# Mutating a minibinder against uracil-DNA glycosylase

The target is a bacterial uracil-DNA glycosylase.

Target sequence: MIPEIPASWRKYLNGEREKPYFAQLENFVADEQKHHTIYPQPDKIFTALKLTSYEDTRVLLLGQDPYIQKGQAHGLCFSVEDKKARIPPSLRNIYRELKDDIGVAPPNHANLTAWAKQGILMLNVVLTVREGQSNSHKNKGWETFTDEIIRLVSSKKETVVFVLWGKDAQKKIPLIDAQRHVIVHGAHPSPLARGFLGSRPFSKINQALRDANRGEVDWRIPA

Starting binder: MPDFSPLAPDEIQRLTFTTPDGRVVTVDVQIDTPDDDDDDDDDVVVVVGVSINGDGDFYEHTVTIPRGDPAELDARVRAFLAFLLDDDQ

Structure prediction before any mutation:
Amino acid sequence: MIPEIPASWRKYLNGEREKPYFAQLENFVADEQKHHTIYPQPDKIFTALKLTSYEDTRVLLLGQDPYIQKGQAHGLCFSVEDKKARIPPSLRNIYRELKDDIGVAPPNHANLTAWAKQGILMLNVVLTVREGQSNSHKNKGWETFTDEIIRLVSSKKETVVFVLWGKDAQKKIPLIDAQRHVIVHGAHPSPLARGFLGSRPFSKINQALRDANRGEVDWRIPA
Amino acid sequence: MPDFSPLAPDEIQRLTFTTPDGRVVTVDVQIDTPDDDDDDDDDVVVVVGVSINGDGDFYEHTVTIPRGDPAELDARVRAFLAFLLDDDQ
């Protein structure tokens, strides 16, 4: 089941639930839940929207699809819910760059909830996945829904910083009003992609926010 | 499709192939070696990176497989590629 859209986003996004693509998506997800284990749990599908209101959004960080193992995905890109779980390879690189770029010591866990509470909308392009099977819910309608979220954030009058790591994320650039907003480009943080380490994304984000008088992100994450 | 050799620590193996519709697919695999990797006889985590047509599309996947089991790695990468490549037709 796809849950109710969180309150701060509902007046903007409830119209999407009326469209045929969304009905097809709901049927697909319901069928998948009948035959497979699906992540994240239904009440966590919209965690990003729940933790970061439309009004408070000042950074949009784009991910691909949810993690595929129990205890990982909870509705925030790159974030792992279970603090006892292994930190994924891409997030270890993100943490390494955090320390190297702005001197912030990362935590010994992978739960990024603190960033979402700083006004960072941590949005995956695809919001569900079959256990063990990355990209298994690709091209089922989630992309249409999350494109509307990107367009909605781009329609804000205040400057938003869009963080697009990797070429797949950068395909969303045409949805963004680059005259009003700042796009922070970069390589994908995977250790198998090249160019992420040394790209200094955190100082770039904070400089863009300073220039727009939006206040810097406090990137510290509690233990 | 994939035909990996057993992975050594710190090794990256790369396989490249072309799909029937002409896409060039590069698959990199590497054992993920965090600070604590002394779980002998246990599973290992393998990072899988897939590029389509060079730096065009990049996709990451992680799998947990028995240590030294390239046949299981082949099977898991094949499953990942099946979902990844099906929707680009």
């Amino acid at each position: 089941m796809i849950p109710e859209i969180p309150a701060s986003w509902r007046k903007y996004l409830n119209g999407e639930r009326e469209k045929p693509y969304f009905a097809q998506l709901e049927n697909f997800v319901a069928d998948e839940q009948k035959h497979h284990t699906i992540y994240p749990q239904p009440d966590k599908i919209f965690t990003a929207l729940k933790l970061t209101s439309y009004e408070d959004t000042r950074v949009l960080l784009l991910g691909q699809d949810p993690y595929i193992q129990k205890g990982q995905a909870h509705g925030l890109c790159f974030s792992v819910e279970d603090k006892k779980a292994r930190i994924p390879p891409s997030l270890r690189n993100i943490y390494r760059e955090l320390k190297d770029d702005i001197g912030v010591a990362p935590p010994n866990h992978a739960n990024l909830t603190a960033w979402a509470k700083q006004g960072i909308l941590m949005l995956n392009v695809v919001l569900t996945v079959r256990e063990g099977q990355s990209n298994s819910h690709k091209n089922k309608g989630w992309e249409t829904f999350t494109d509307e979220i990107i367009r909605l954030v781009s329609s804000k009058k205040e400057t938003v910083v869009f963080v697009l790591w990797g070429k797949d994320a950068q395909k969303k650039i045409p949805l963004i009003d680059a005259q009003r907003h700042v796009i922070v480009h970069g390589a994908h943080p995977s250790p198998l992609a090249r160019g992420f380490l040394g790209s200094r994304p955190f100082s770039k984000i904070n400089q863009a926010l300073r220039d727009a008088n939006r206040g810097e992100v406090d990137w510290r994450i509690p233990a | 499709m994939p035909d990996f050799s057993p992975l050594a620590p710190d090794e990256i193996q790369r396989l490249t192939f072309t799909t029937p519709d002409g896409r060039v697919v590069t698959v990199d695999v590497q054992i993920d070696t965090p600070d604590d990797d002394d779980d002998d006889d246990d599973d290992v985590v393998v990072v899988v990176g897939v590029s389509i047509n060079g730096d065009g599309d990049f996709y990451e996947h992680t799998v947990t497989i028995p240590r030294g089991d390239p046949a299981e790695l082949d099977a898991r990468v094949r499953a990942f590629l099946a979902f990844l490549l099906d929707d680009d037709q």

All structures and binding outcomes here come from computation, not from experiment.

## Variant 1: T33A + F58Y

The starting binder is the first template. Its loop residue T33 grazes target R86, while F58, on strand 4, rests against target H188, S190, L192 and A193 and makes a backbone hydrogen bond to Q64.

The pair is predicted to be strongly deleterious. No reliable bound arrangement emerges. The added hydroxyl may not fit where the phenyl ring sits, although T33A could also contribute.

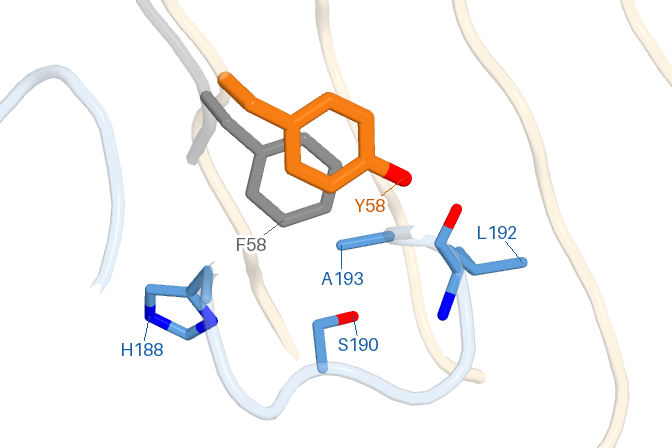
F58Y beside target H188, S190, L192 and A193, with the old side chain gray, the new one orange and target residues blue. Here and below, any dashes link polar atoms that lie close in one sampled model; the text follows the consensus of the predictions, so the two can differ.

## Variant 2: E60S + T62R + D88L

On binder strand 4, E60 hydrogen-bonds to target S90 and S190, and T62 lies against target P89. Binder loop residue D88 has no stable contact.

This variant ranks worse than the template. The binder docks differently, with S60 on target I68, R62 on target N135 and L88 just reaching target R86. Losing the glutamate's hydrogen bonds is a plausible cause, but no mutation is isolated.

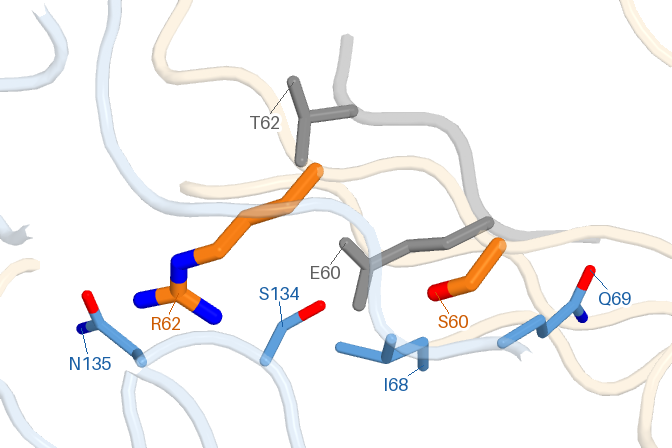
E60S and T62R near target I68, Q69, S134 and N135, with the old binder laid onto the new pose.

## Variant 3: P34Q + F83L

Binder loop residue P34 contacts target R86 and R92. F83, on helix 1, covers target Q133, N135 and S136.

The mutations are predicted to be neutral together, and the template stays. Q34 keeps both arginine contacts and hydrogen-bonds to the backbone of target I87, while L83 loses target N135. A small gain and a small loss may cancel.

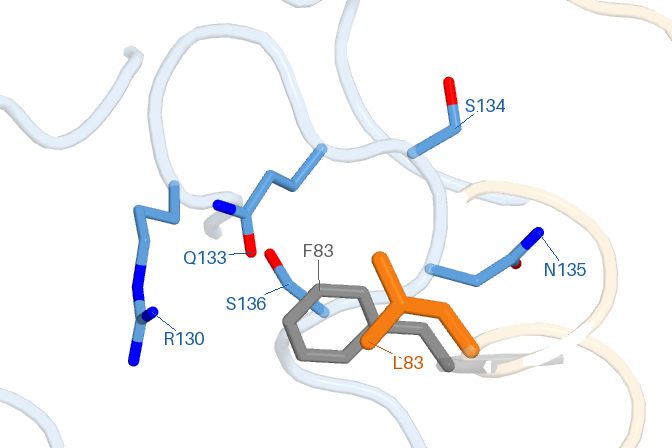
F83L beside target Q133, S134, N135 and S136.

## Variant 4: Y59F + A79E

Binder Y59, on strand 4, only brushes target Q64, N135, K138, D168 and K171. A79, on helix 1, grazes target Q133.

The calculation favors this variant, which becomes the template. F59 settles against target Q64 and D168, E79 still only skims target Q133, and binder D86 gains a backbone hydrogen bond to target K138. Removing the hydroxyl may let the ring sit closer, though the credit cannot be divided between the mutations.

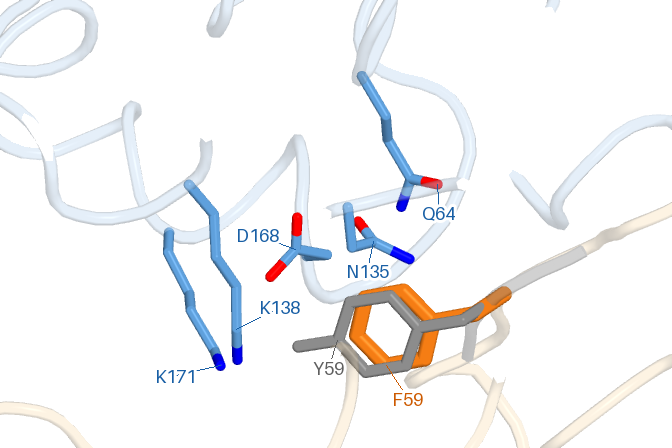
Y59F among target Q64, N135, K138, D168 and K171.

## Variant 5: V45P + H61S + F83N

Binder V45, on strand 3, contacts target R86. H61, on strand 4, touches and hydrogen-bonds to target S134, and F83 covers target Q133, N135 and S136.

The variant is predicted to bind better, and all three mutations carry forward. P45 keeps the arginine contact and S61 the hydrogen bond. N83 hydrogen-bonds to the backbone of target S134 while touching N135 and S136, and binder L84 now meets target N135. Small polar side chains may suit this polar loop well enough to outweigh the contacts that binder D32, P34 and T62 lose with target R86, R92 and P89, respectively.

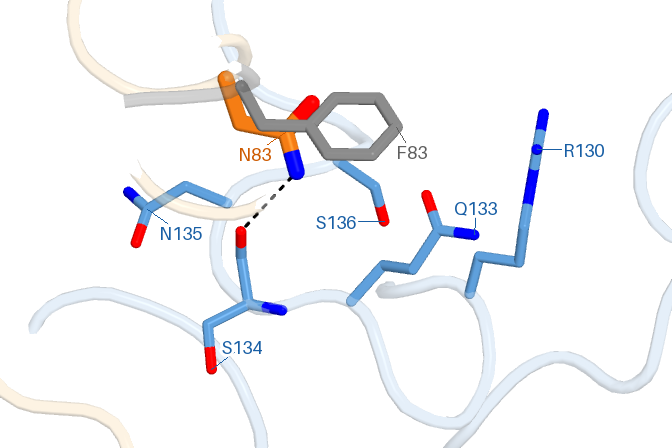
F83N beside target Q133, S134, N135 and S136.

## Variant 6: G56E + V63Y

Binder loop residue G56 skims target G166 and K167. V63, on strand 4, lightly touches target I68 and Q69.

The ranking hardly moves, so neither mutation is kept. Y63 now leans on target I68, while E56 only brushes target K167 and D168. Both positions seem peripheral, with room for larger side chains.

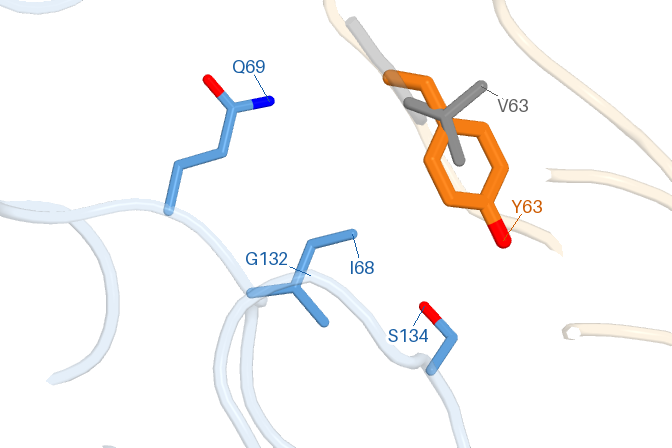
V63Y near target I68, Q69, G132 and S134.

## Variant 7: I12Y + F80W

Binder loop residue I12 sits against target L192, and F80, on helix 1, against target S134.

This variant ranks far worse. The binder cannot be placed with confidence. Both side chains grow, so crowding is a reasonable guess, but either could be responsible.

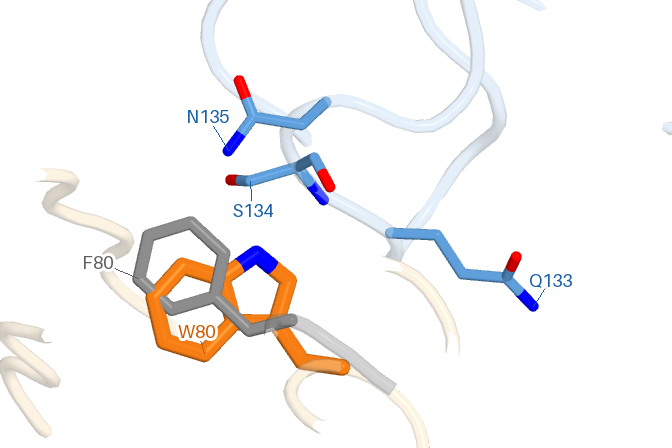
F80W beside target Q133, S134 and N135.

## Variant 8: D57E + F80Q

Binder loop residue D57 forms a salt bridge with target K171, close to the like-charged D168. Binder F80 rests on target S134.

The pair is disfavored by the calculation. E57 keeps both the attraction and the repulsion, and Q80 hydrogen-bonds to the backbone of target G132 and S134. Binder N83 gains a hydrogen bond to target Q133, while binder L84 trades target N135 for a backbone bond to K138. These bonds may not repay the loss of aromatic packing.

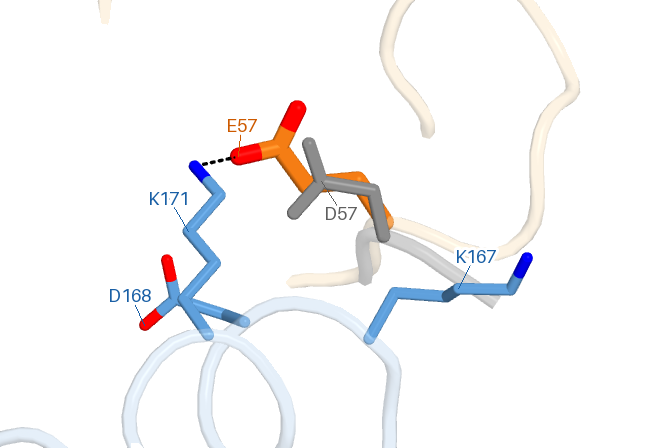
D57E near target K167, D168 and K171.

## Variant 9: D57E + V63Y + T64I

Binder D57 pairs with target K171, V63 grazes target I68 and Q69, and T64, on strand 4, hydrogen-bonds to target Q69.

Predicted binding is essentially unchanged, and the template stands. E57 retains the salt bridge, Y63 meets target I68, and I64 lies against target Q69 without the hydrogen bond. Binder E79 gains a hydrogen bond to target Q133. The new contacts may offset the lost one.

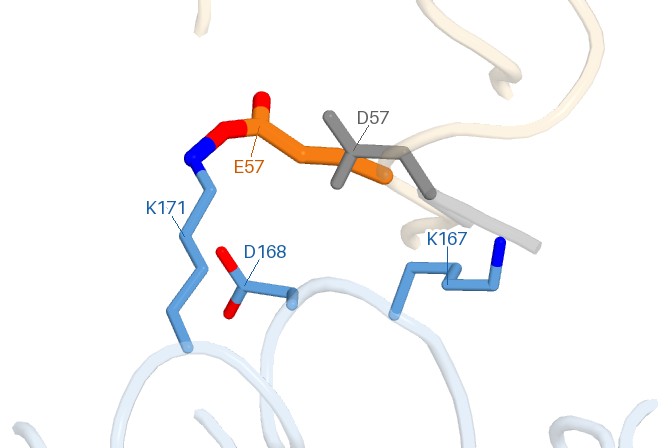
D57E beside target K167, D168 and K171.

## Variant 10: D57E + T62V + V63Y

Binder D57 bridges to target K171. In this template, T62 and V63 both skim target I68 and Q69, and T62 also grazes target P89.

The combination is predicted to bind far worse. E57 switches its salt bridge to target K138, V62 only brushes target Q69 and R86, and Y63 has no lasting contact. Binder T64 and N83 lose their hydrogen bonds. Comparison with variant 9 casts suspicion on T62V, although the threonine's faint contacts do not explain so large an effect.

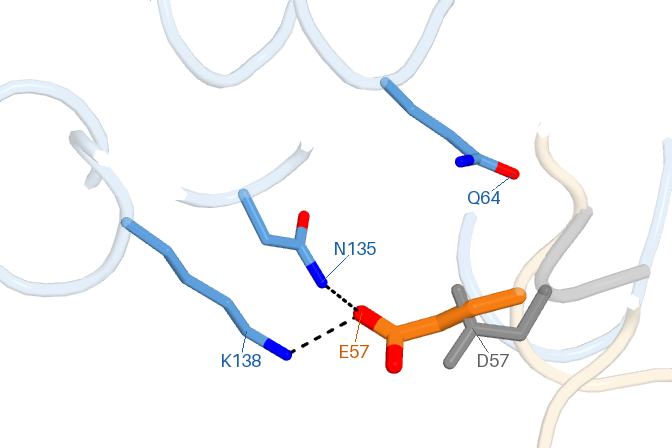
D57E near target Q64, N135 and K138, with the old binder laid onto the new pose.

## Variant 11: P34L + V47L + G56E

Binder P34 contacts target R86, and V47, on strand 3, contacts target P89 and L192. Binder G56 just reaches target G166 and K167.

The variant ranks level with the template and is not adopted. L34 adds target R92, L47 adds target P191, and E56 remains marginal. Binder D32 regains its backbone bond to target R86, and binder E60 meets target H188. Extra contacts alone evidently do not ensure better predicted binding.

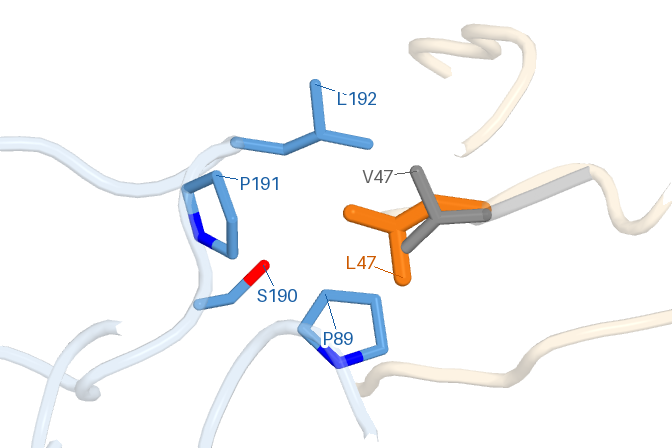
V47L beside target P89, S190, P191 and L192.

## Variant 12: G56E + F80Q

Binder G56 lies at the fringe of target G166 and K167, while F80 presses on target S134.

The calculation strongly disfavors this pair. E56 makes little contact, Q80 again hydrogen-bonds to the backbone of target G132 and S134, and binder N83 bonds to target Q133. G56E appears in neutral variants, whereas both F80Q variants rank worse, which points to the lost ring. Burying an amide may cost more in lost hydration than its bonds return.

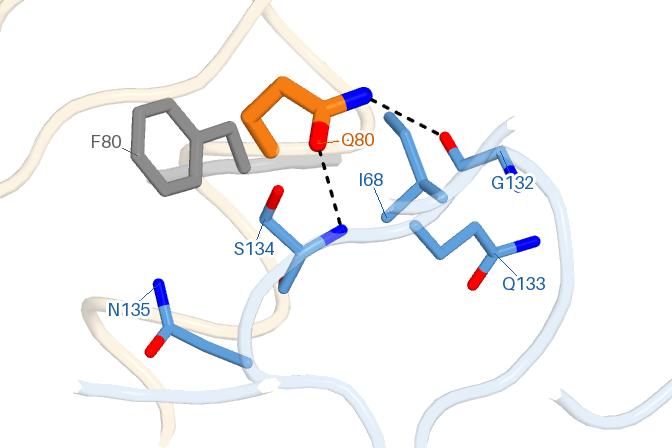
F80Q among target I68, G132, Q133, S134 and N135.

## Variant 13: V47L + F58L + E79I

Binder V47 touches target P89 and L192, F58 nestles against target H188, S190, L192 and A193, and E79 now rests on target Q133.

The set is predicted to be neutral, leaving the template in place. L58 keeps the backbone bond to target Q64 and contact with H188 and A193, but loses S190 and L192. L47 adds target P191, and I79 stays on target Q133. Leucine seems an adequate hydrophobic substitute at position 58 in this combination.

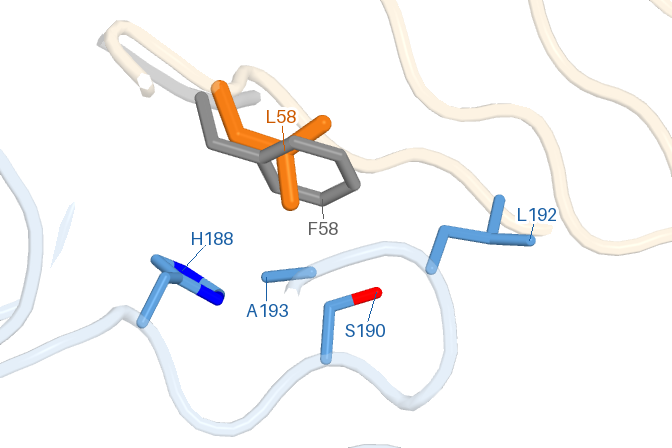
F58L beside target H188, S190, L192 and A193.

## Variant 14: F58A + E79Q + N83D

Binder F58 sits on the target's H188–A193 loop, and E79 on target Q133. Binder N83 bonds to the backbone of target S134 and touches N135 and S136.

A large drop in predicted binding follows. None of the new residues holds a stable contact. Binder F59 leaves target D168, while binder D57 picks up target G166 and K167. Alanine is probably too small to replace the ring, and aspartate lacks asparagine's side-chain hydrogen-bond donor, so either could contribute.

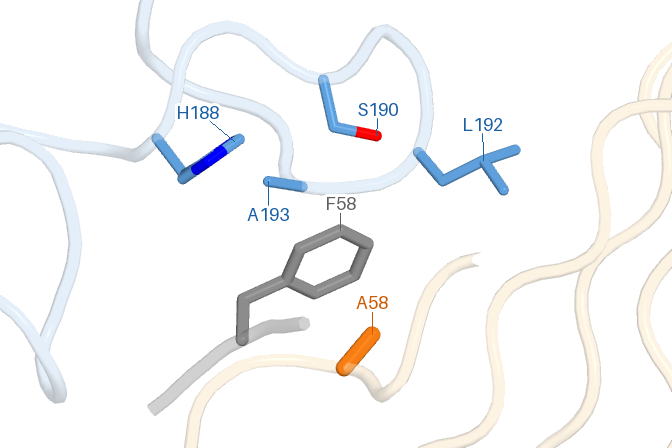
F58A near target H188, S190, L192 and A193.

## Variant 15: P34L + D55E

Binder P34 leans on target R86, and loop residue D55 makes a backbone hydrogen bond to target K167.

The calculation shows no clear preference, so the template is retained. L34 adds target R92 and binder D32 recovers its backbone bond to target R86, but E55 only grazes target K167. These changes may balance, or each may matter little.

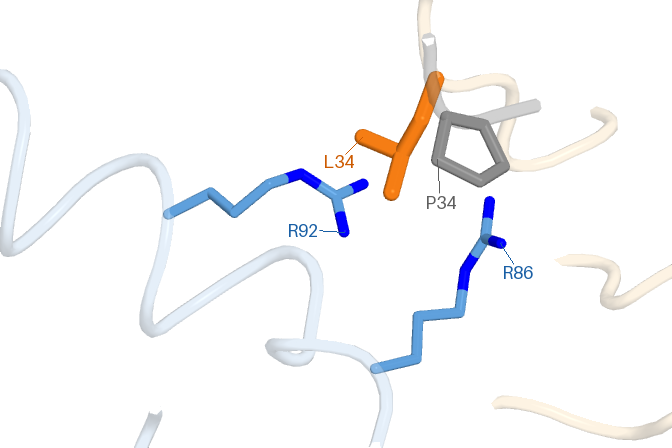
P34L beside target R86 and R92.

## Variant 16: F58L + E60P + L84F

Binder F58 lies along the target's H188–A193 loop, E60 hydrogen-bonds to target S90 and S190, and L84, on helix 1, contacts target N135.

Together they are predicted to be highly deleterious. L58 retains only target L192, and F84 merely brushes target K138. P60 makes a backbone bond to target Q64 and touches H188 and S190, but the serine hydrogen bonds are gone. Bonds elsewhere rearrange, with binder T64 and N83 losing theirs. Since variant 13 tolerates F58L, E60P is a likely cause, as proline removes the carboxylate and can distort a strand. L84F is not ruled out.

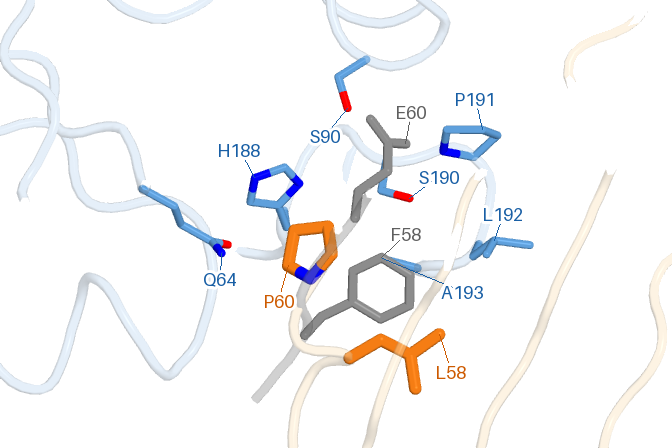
E60P and F58L among target Q64, S90, H188, S190 and L192.

## Variant 17: V47L + F58S

Binder V47 contacts target P89 and L192, and F58 contacts target H188, S190, L192 and A193.

This pair ranks far below the template and yields no trustworthy complex. V47L occurs in neutral variants 11 and 13, so the likelier cause is the small, polar serine, which cannot supply the ring's hydrophobic surface.

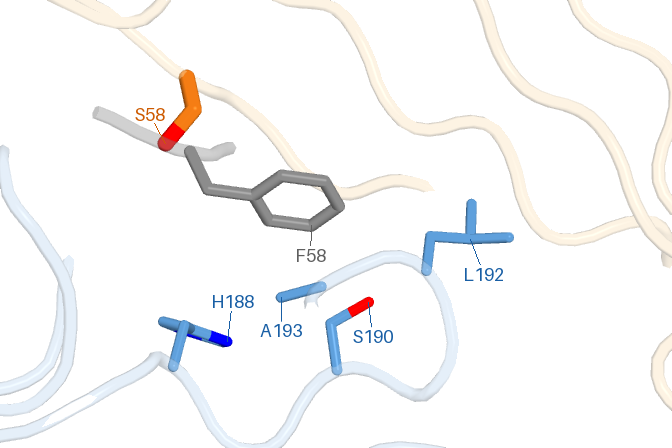
F58S beside target H188, S190, L192 and A193.

## The final template: V45P + Y59F + H61S + A79E + F83N

The best design is variant 5, which includes the mutations of variant 4. It is predicted to bind far better than the starting binder, and its interface is modelled with confidence.

Final sequence: MPDFSPLAPDEIQRLTFTTPDGRVVTVDVQIDTPDDDDDDDDDVPVVVGVSINGDGDFFESTVTIPRGDPAELDARVREFLANLLDDDQ

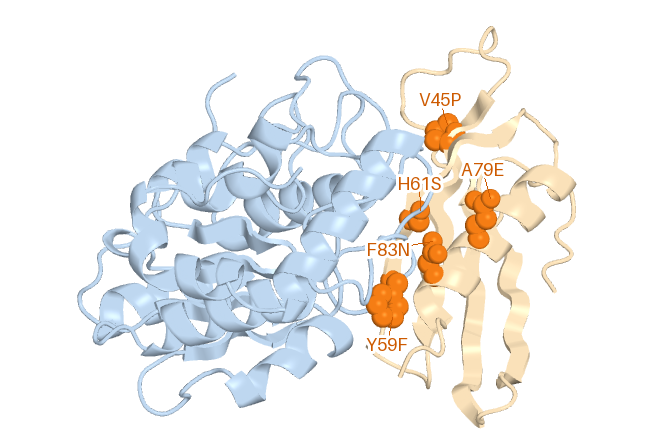
The final complex, with the target pale blue, the binder pale orange and side chains that differ from the start as orange spheres.

## What the target wants from a binder

In the predictions, binder strand 4 carries the core of the interface. Position 58 favors a sizeable hydrophobic side chain against the target's H188–A193 loop: phenylalanine, or leucine in some combinations. Glutamate is favored at 60, where it reaches target S90 and S190. Binder I12, D28 and V47 surround target L192, while binder D32 forms salt bridges with target R86 and R92, and binder D57 with target K171.

Along the target's Q133–S136 loop, the calculation favors phenylalanine at binder position 80 beside the small hydrogen-bonding residues S61 and N83. These two, like binder P45, F59 and E79, are supported only as parts of combinations.

The predictions argue against alanine, serine or tyrosine at binder position 58, serine or proline at 60, and glutamine or tryptophan at 80. They also suggest caution with I12Y, N83D and replacing T62, although all of these are seen only alongside other mutations. The larger side chains tried at 34, 47, 56 and 63 can be accommodated but bring no predicted gain.